The target is small ribosomal subunit protein uS17 from Planctomycetota.

Target sequence: MAEDSTTAAGGPKPKGTRVGVVETDSRDKTRKVVISYLAKHAKYGKYVKRRTVLHVHDEANESRNGDVVEVAQCRPISKTKSWRLVKVVERRSEAV

Starting minibinder sequence: GGYEYYESLADAIADEFYNNPETMNYMFRVIKFLAKKLGVSPEEYLEDEGIQNGAILTYFRYRKEKSLDEIFKEAVEYIAEMIEEAQ

Backbone model:
Amino acid sequence: MAEDSTTAAGGPKPKGTRVGVVETDSRDKTRKVVISYLAKHAKYGKYVKRRTVLHVHDEANESRNGDVVEVAQCRPISKTKSWRLVKVVERRSEAV
Amino acid sequence: GGYEYYESLADAIADEFYNNPETMNYMFRVIKFLAKKLGVSPEEYLEDEGIQNGAILTYFRYRKEKSLDEIFKEAVEYIAEMIEEAQ
Repeated sequence: MAEDSTTAAGGPKPKGTRVGVVETDSRDKTRKVVISYLAKHAKYGKYVKRRTVLHVHDEANESRNGDVVEVAQCRPISKTKSWRLVKVVERRSEAV
Repeated sequence: GGYEYYESLADAIADEFYNNPETMNYMFRVIKFLAKKLGVSPEEYLEDEGIQNGAILTYFRYRKEKSLDEIFKEAVEYIAEMIEEAQ
């Protein structure tokens, strides 16, 4: 009797947190954060840089434009805002 | 002056990391180590946004106080924890 209801899955991967750079900080408790990563170009096989834009909830207005921040996915605060600020990893004034 | 190209700052930080052979080697070491540890093909992890991002996050967390070899140890531990939490 085939009793195995365990779902087989591919390799495990991290979920729910990302690092990015705050692009805009002019709105109350809302930040636009840009995440960059490398993807393999389908045509040339080379790695190319890609970006993803997230709308991030920053309850304390802690992050500023240019900061490197850690964000985590959360239940949607609005239709476009389902990420929250975890912490500022590096202030822009401290970047090299 | 001012901050005349902040919308491109994420690109500048990515270029600093990705155009540096030392940081790229560090990231590939992290990826290969985790793939071996978790029984996953290295190719699957090499193109994973989350794995790349975890290595980059750890680099920026510690780059002013730790060597890349030390950061490697932090990164494999951190990303493994993030993977476990996602399970």

All structures and outcomes here are computed rather than measured, with each substitution's effect inferred from how a model scores the predicted interface.

What does F60A do in the binder's fourth helix? The model cannot place the starting design on the target with confidence, so F60 has no reliable contacts to describe. The substitution is predicted to impair binding, and the starting design stays. The variant's placement is also uncertain, though one plausible reading is that alanine removes a large nonpolar surface the binder could use for packing.

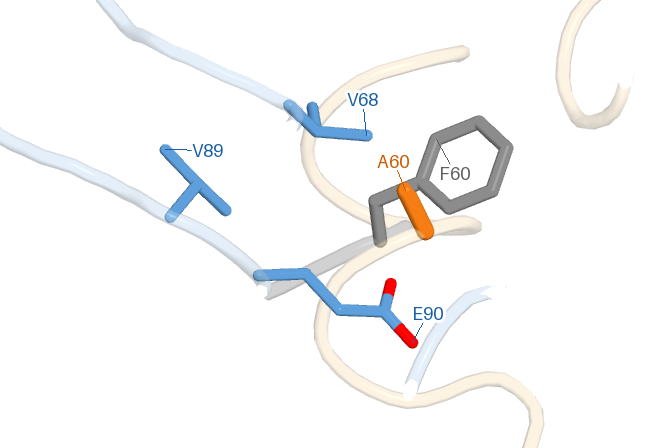
F60A is shown with the old side chain in gray, the new one in orange, and target residues V68, V89 and E90 in blue. Only one of the repeated predictions is pictured each time, with dashes for its possible hydrogen bonds; the text goes by what most predictions agree on, which may be fewer bonds.

How does E49Y fare, near the beginning of the same helix? It exchanges a negatively charged glutamate, whose partners are unknown, for an aromatic ring. Predicted affinity stays about the same, and the substitution is not kept. The binder still has no well-defined position on the target.

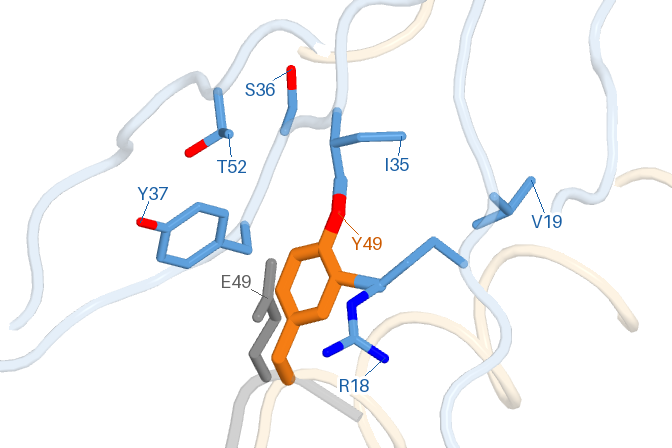
E49Y appears with target residues R18, V19, I35, S36, Y37 and T52.

What about A86G, at the end of the fifth helix? No contacts can be assigned to A86 in the starting design. The variant is about level by the score, so alanine stays. Glycine removes a methyl group and generally loosens a helix, but the complex remains too uncertain to show any local effect.

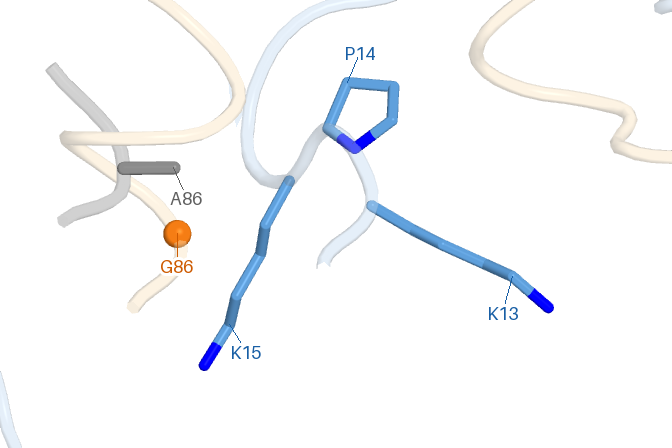
A86G is drawn with target residues K13, P14 and K15.

Does K64H, in the loop after the fourth helix, make a difference? The original lysine has no dependable partner. By the model, the variant is about as likely to bind as the start, and it is set aside. H64 grazes the target's E90, a contact that is probably too slight to matter.

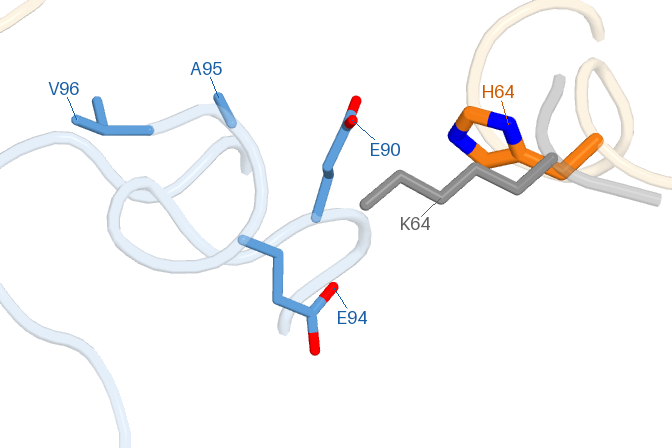
K64H is shown alongside target residues E90, E94, A95 and V96.

And what happens with K64Y? This trial replaces the same loop lysine, again with no established contacts. It is predicted to destabilize the complex, so K64 remains. No reliable arrangement emerges for Y64. Since histidine also gives up most of the positive charge and is tolerated, tyrosine's larger ring is a likelier cause than the lost charge alone.

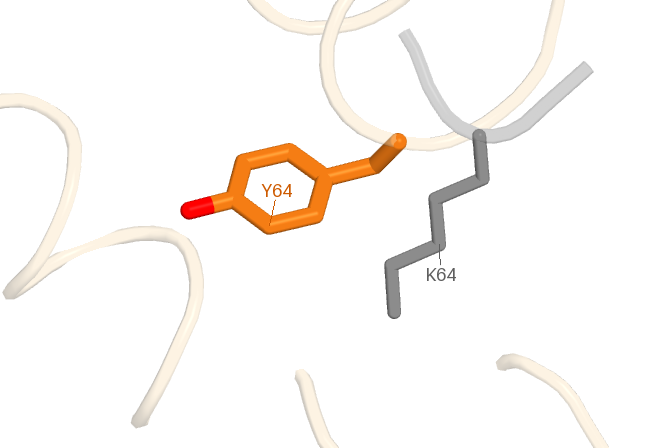
K64Y is shown with the old binder laid onto the new pose and no target residue near enough to draw.

How does the loop between the second and third helices respond to V40H? Where the valine sits relative to the target is unclear. Predicted binding is essentially unchanged, and V40 is retained. Trading a small, branched side chain for a polar ring leaves the binder's placement unresolved.

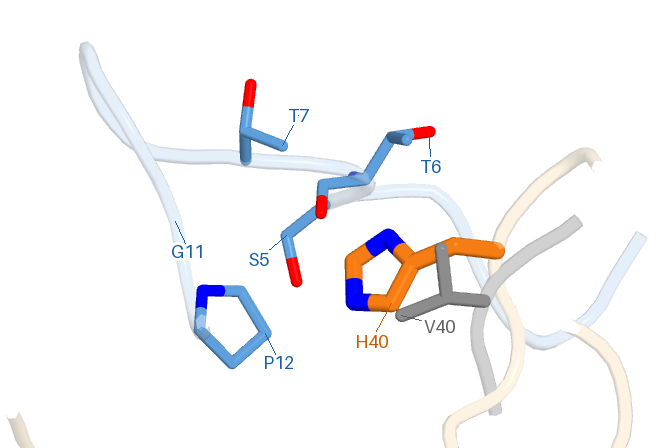
V40H appears with target residues S5, T6, T7, G11 and P12.

What follows from Y18A in the first helix? Y18 likewise has no trustworthy contacts in the starting design. The two designs score about the same, and tyrosine stays. Neither is confidently docked, so the tie says little about what the ring might contribute to a well-formed interface.

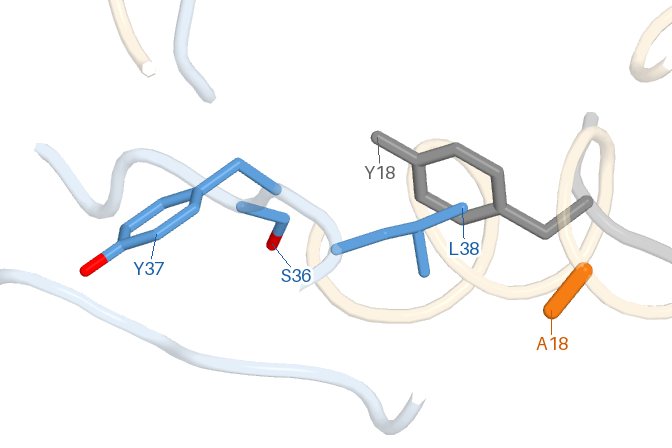
Y18A is drawn with target residues S36, Y37 and L38.

What does L38Y do in the binder's second helix? This leucine has no defined contact with the target. The substitution is predicted to improve binding, and the variant becomes the best design so far. The binder now takes up a definite position, with Y38 resting against the target's P12. Aromatic rings often stack well on proline, and this pairing may help anchor a glycine-rich, presumably flexible target loop.

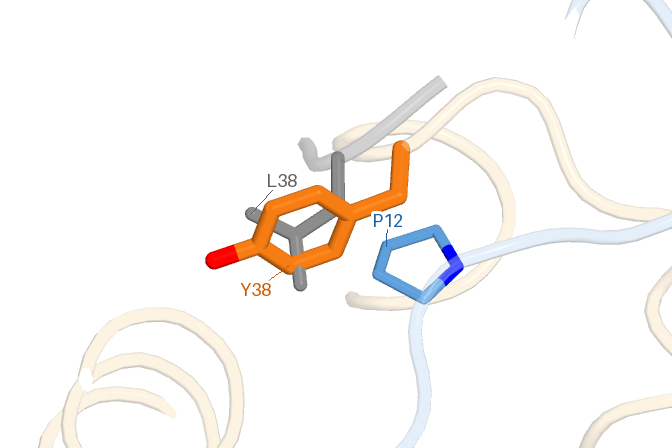
L38Y is shown with target residue P12.

With Y38 in place, what is the effect of R63K? R63, in the loop after the fourth helix, forms a salt bridge with the target's E90. Predicted affinity holds about steady, and arginine is kept. K63 makes the same salt bridge, which suggests that either positively charged side chain can serve here.

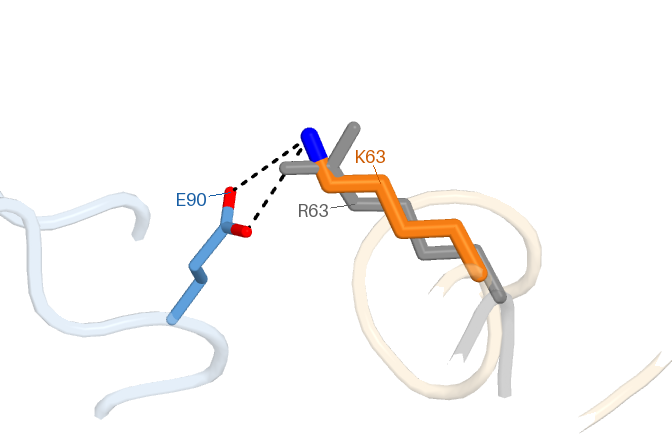
R63K appears beside target residue E90.

How does E49Y fare in the design that carries Y38? The binder's E49, in the fourth helix, now lies against the target's Y37. The variant is inferior by the score and is dropped. With Y49, the model no longer settles on a placement. The ring may fit poorly where glutamate sits, a cost that could have stayed hidden in the starting design, which had no defined interface to disturb.

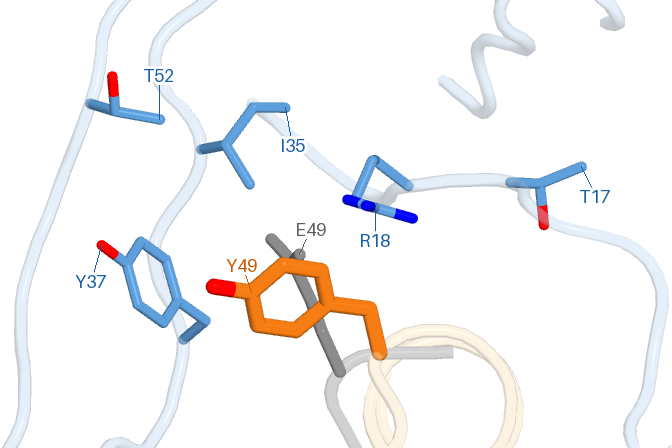
E49Y is shown with target residues T17, R18, I35, Y37 and T52.

What happens with L57V, farther along that helix? L57 packs against V19 and E70 on the target's strands. Predicted affinity falls, so leucine stays. The variant's position on the target becomes uncertain. Valine is shorter and less suited to helices, so it may fail to reach the strands or may unsettle the helix that faces them.

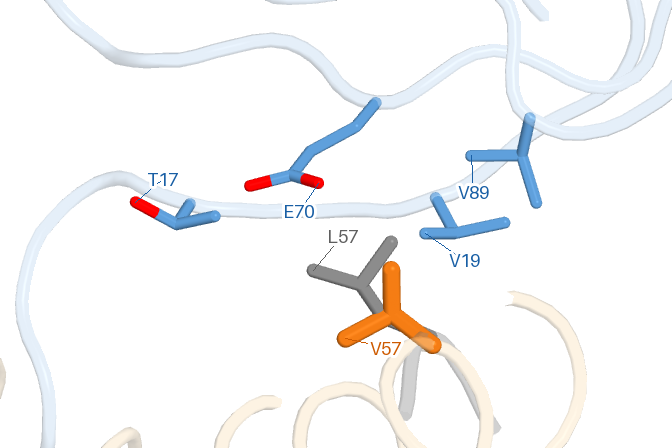
L57V is drawn with target residues T17, V19, E70 and V89.

Does E43N in the third helix change the picture? E43 has no consistent contact with the target. The complex is predicted to be about as stable as before, and the substitution is not carried forward. N43 finds no steady partner either, which probably explains the tolerance. Elsewhere, the binder's L57 picks up a contact with the target's V89, without evident benefit.

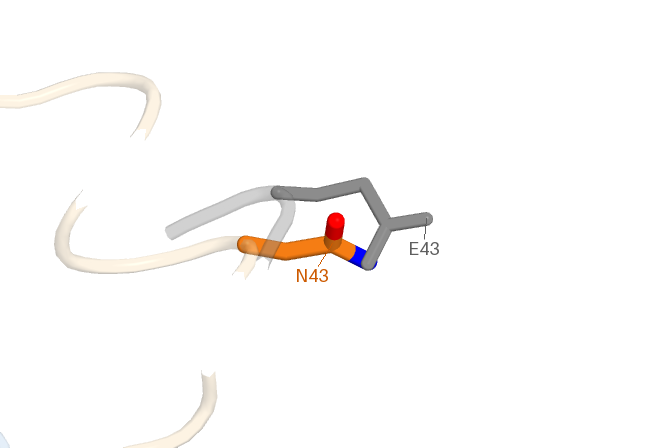
E43N is shown with no target residue close enough to be drawn.

What comes of A86W at the end of the fifth helix? In the best design so far, A86 sits against the target's K15. The variant is less likely to bind, by the model, and alanine is retained. W86 has no reliable contacts because the docking becomes uncertain. Tryptophan may be too bulky for this spot beside the target's loop. That would fit glycine's neutral result, although glycine was tried only in the starting design.

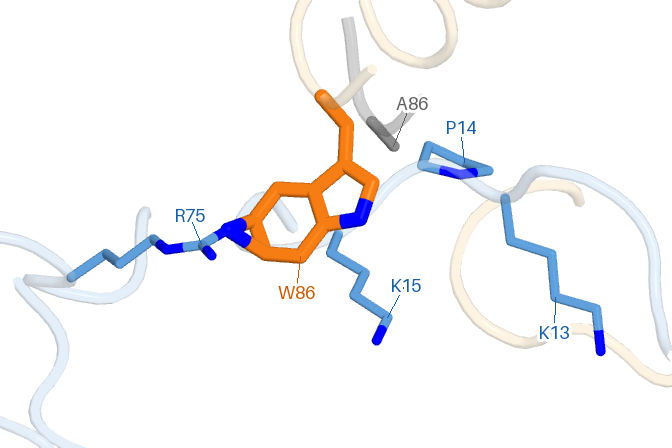
A86W appears with target residues K13, P14, K15 and R75.

What about M82F, one helical turn earlier? M82 touches the target's P14. The substitution is predicted to destabilize the complex and is discarded. Once more the binder loses its clear placement. Flexible methionine may mold around this proline in a way that rigid phenylalanine cannot, so a nearby proline does not always call for an aromatic ring.

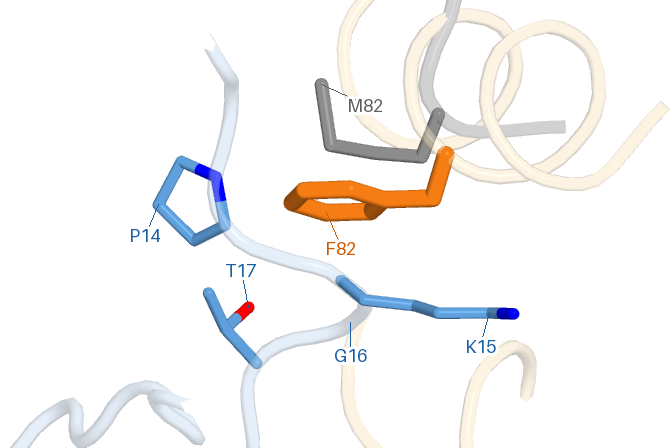
M82F is drawn with target residues P14, K15, G16 and T17.

How does L9I play out in the first helix? L9 contacts the target's G66 and R92, and isoleucine is the same size with its branch closer to the backbone. Predicted affinity rises sharply, making L9I+L38Y the best design so far.

I9 touches the same target residues, so its own contacts do not explain the gain. Elsewhere, the binder's I13 shifts from the target's V68 to G66, binder E47 gains a hydrogen bond to target Y47, and binder L57 reaches target V89. The new shape may subtly reseat the binder. The V89 contact alone is an unlikely cause, since it also appears with E43N.

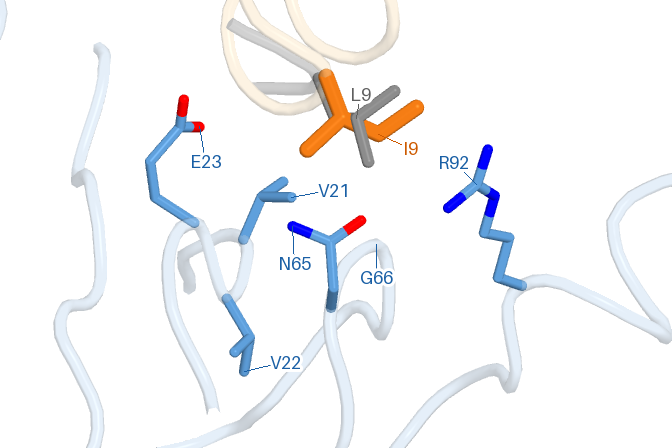
L9I is shown with target residues V21, V22, E23, N65, G66 and R92.

What does A14Y do in the same helix? A14 only brushes the target's S36. The substitution is predicted to stabilize the complex greatly, and it is kept. Y14 packs against the target's V21, I35 and S36 and hydrogen-bonds to the backbone of V19 and S36. Tyrosine probably suits these strands because its ring covers surface that alanine cannot reach, while its hydroxyl can pair with exposed backbone groups.

Other contacts adjust too. The binder's Y18 moves its hydrogen bond from the backbone of target S36 to the side chain. Binder N53 gains a hydrogen bond to the backbone of target T17 while giving up its packing on V19. Binder I79 meets target P14, and binder L57 loses touch with target V89.

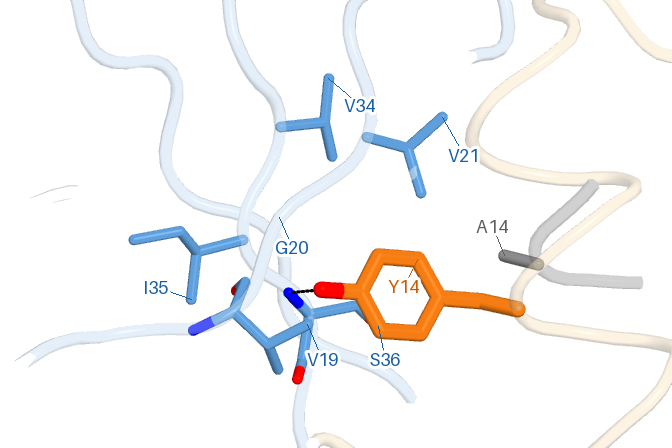
A14Y appears with target residues V19, G20, V21, V34, I35 and S36.

The best design overall is L9I+A14Y+L38Y, which is far superior to the start by the score and has a confidently predicted interface.

Its sequence: GGYEYYESIADAIYDEFYNNPETMNYMFRVIKFLAKKYGVSPEEYLEDEGIQNGAILTYFRYRKEKSLDEIFKEAVEYIAEMIEEAQ

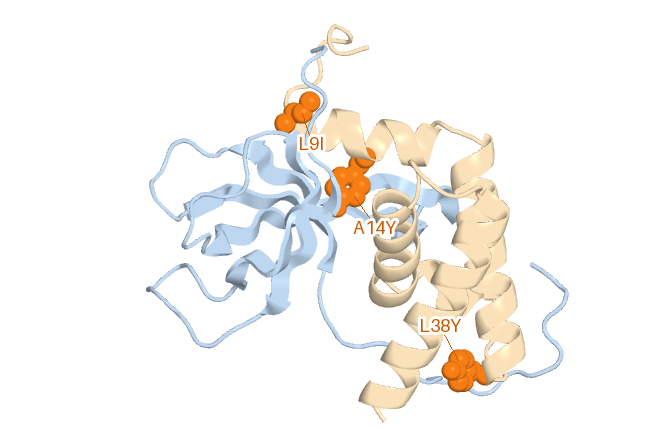
The whole final complex is shown with the target in pale blue, the binder in pale orange, and the side chains of L9I+A14Y+L38Y as orange spheres.

So what does this target want from a binder? Along its strands, the predictions favor nonpolar packing combined with hydrogen bonds to the backbone. On the binder's first helix, that means isoleucine at position 9, against target G66 and R92, and tyrosine at 14, over target V21, I35 and S36, with binder Y18 alongside. On the fourth helix, I56, L57 and F60 cover the target's V19 and V68, while the amides of binder Q52 and N53 bond to the target's backbone.

At the target's loop from G11 to K15, the predictions favor tyrosine at binder position 38, facing P12. They also favor methionine at 82, facing target P14, and a small residue at 86, beside target K15.

Salt bridges complete the modelled interface. The binder's D11 and D15 pair with target R51 and K49, respectively, and its E44 and D48 with target K13. Binder R61 meets target E70, and either arginine or lysine at 63 meets target E90. Of these binder positions only 63 was varied, so the value of the others is inferred from the structure.

The predictions disfavor trimming the binder's L57 to valine or F60 to alanine, and they disfavor tyrosine at 49 or 64, phenylalanine at 82 and tryptophan at 86. An added ring appears to pay off only where the target offers both room and a matching surface.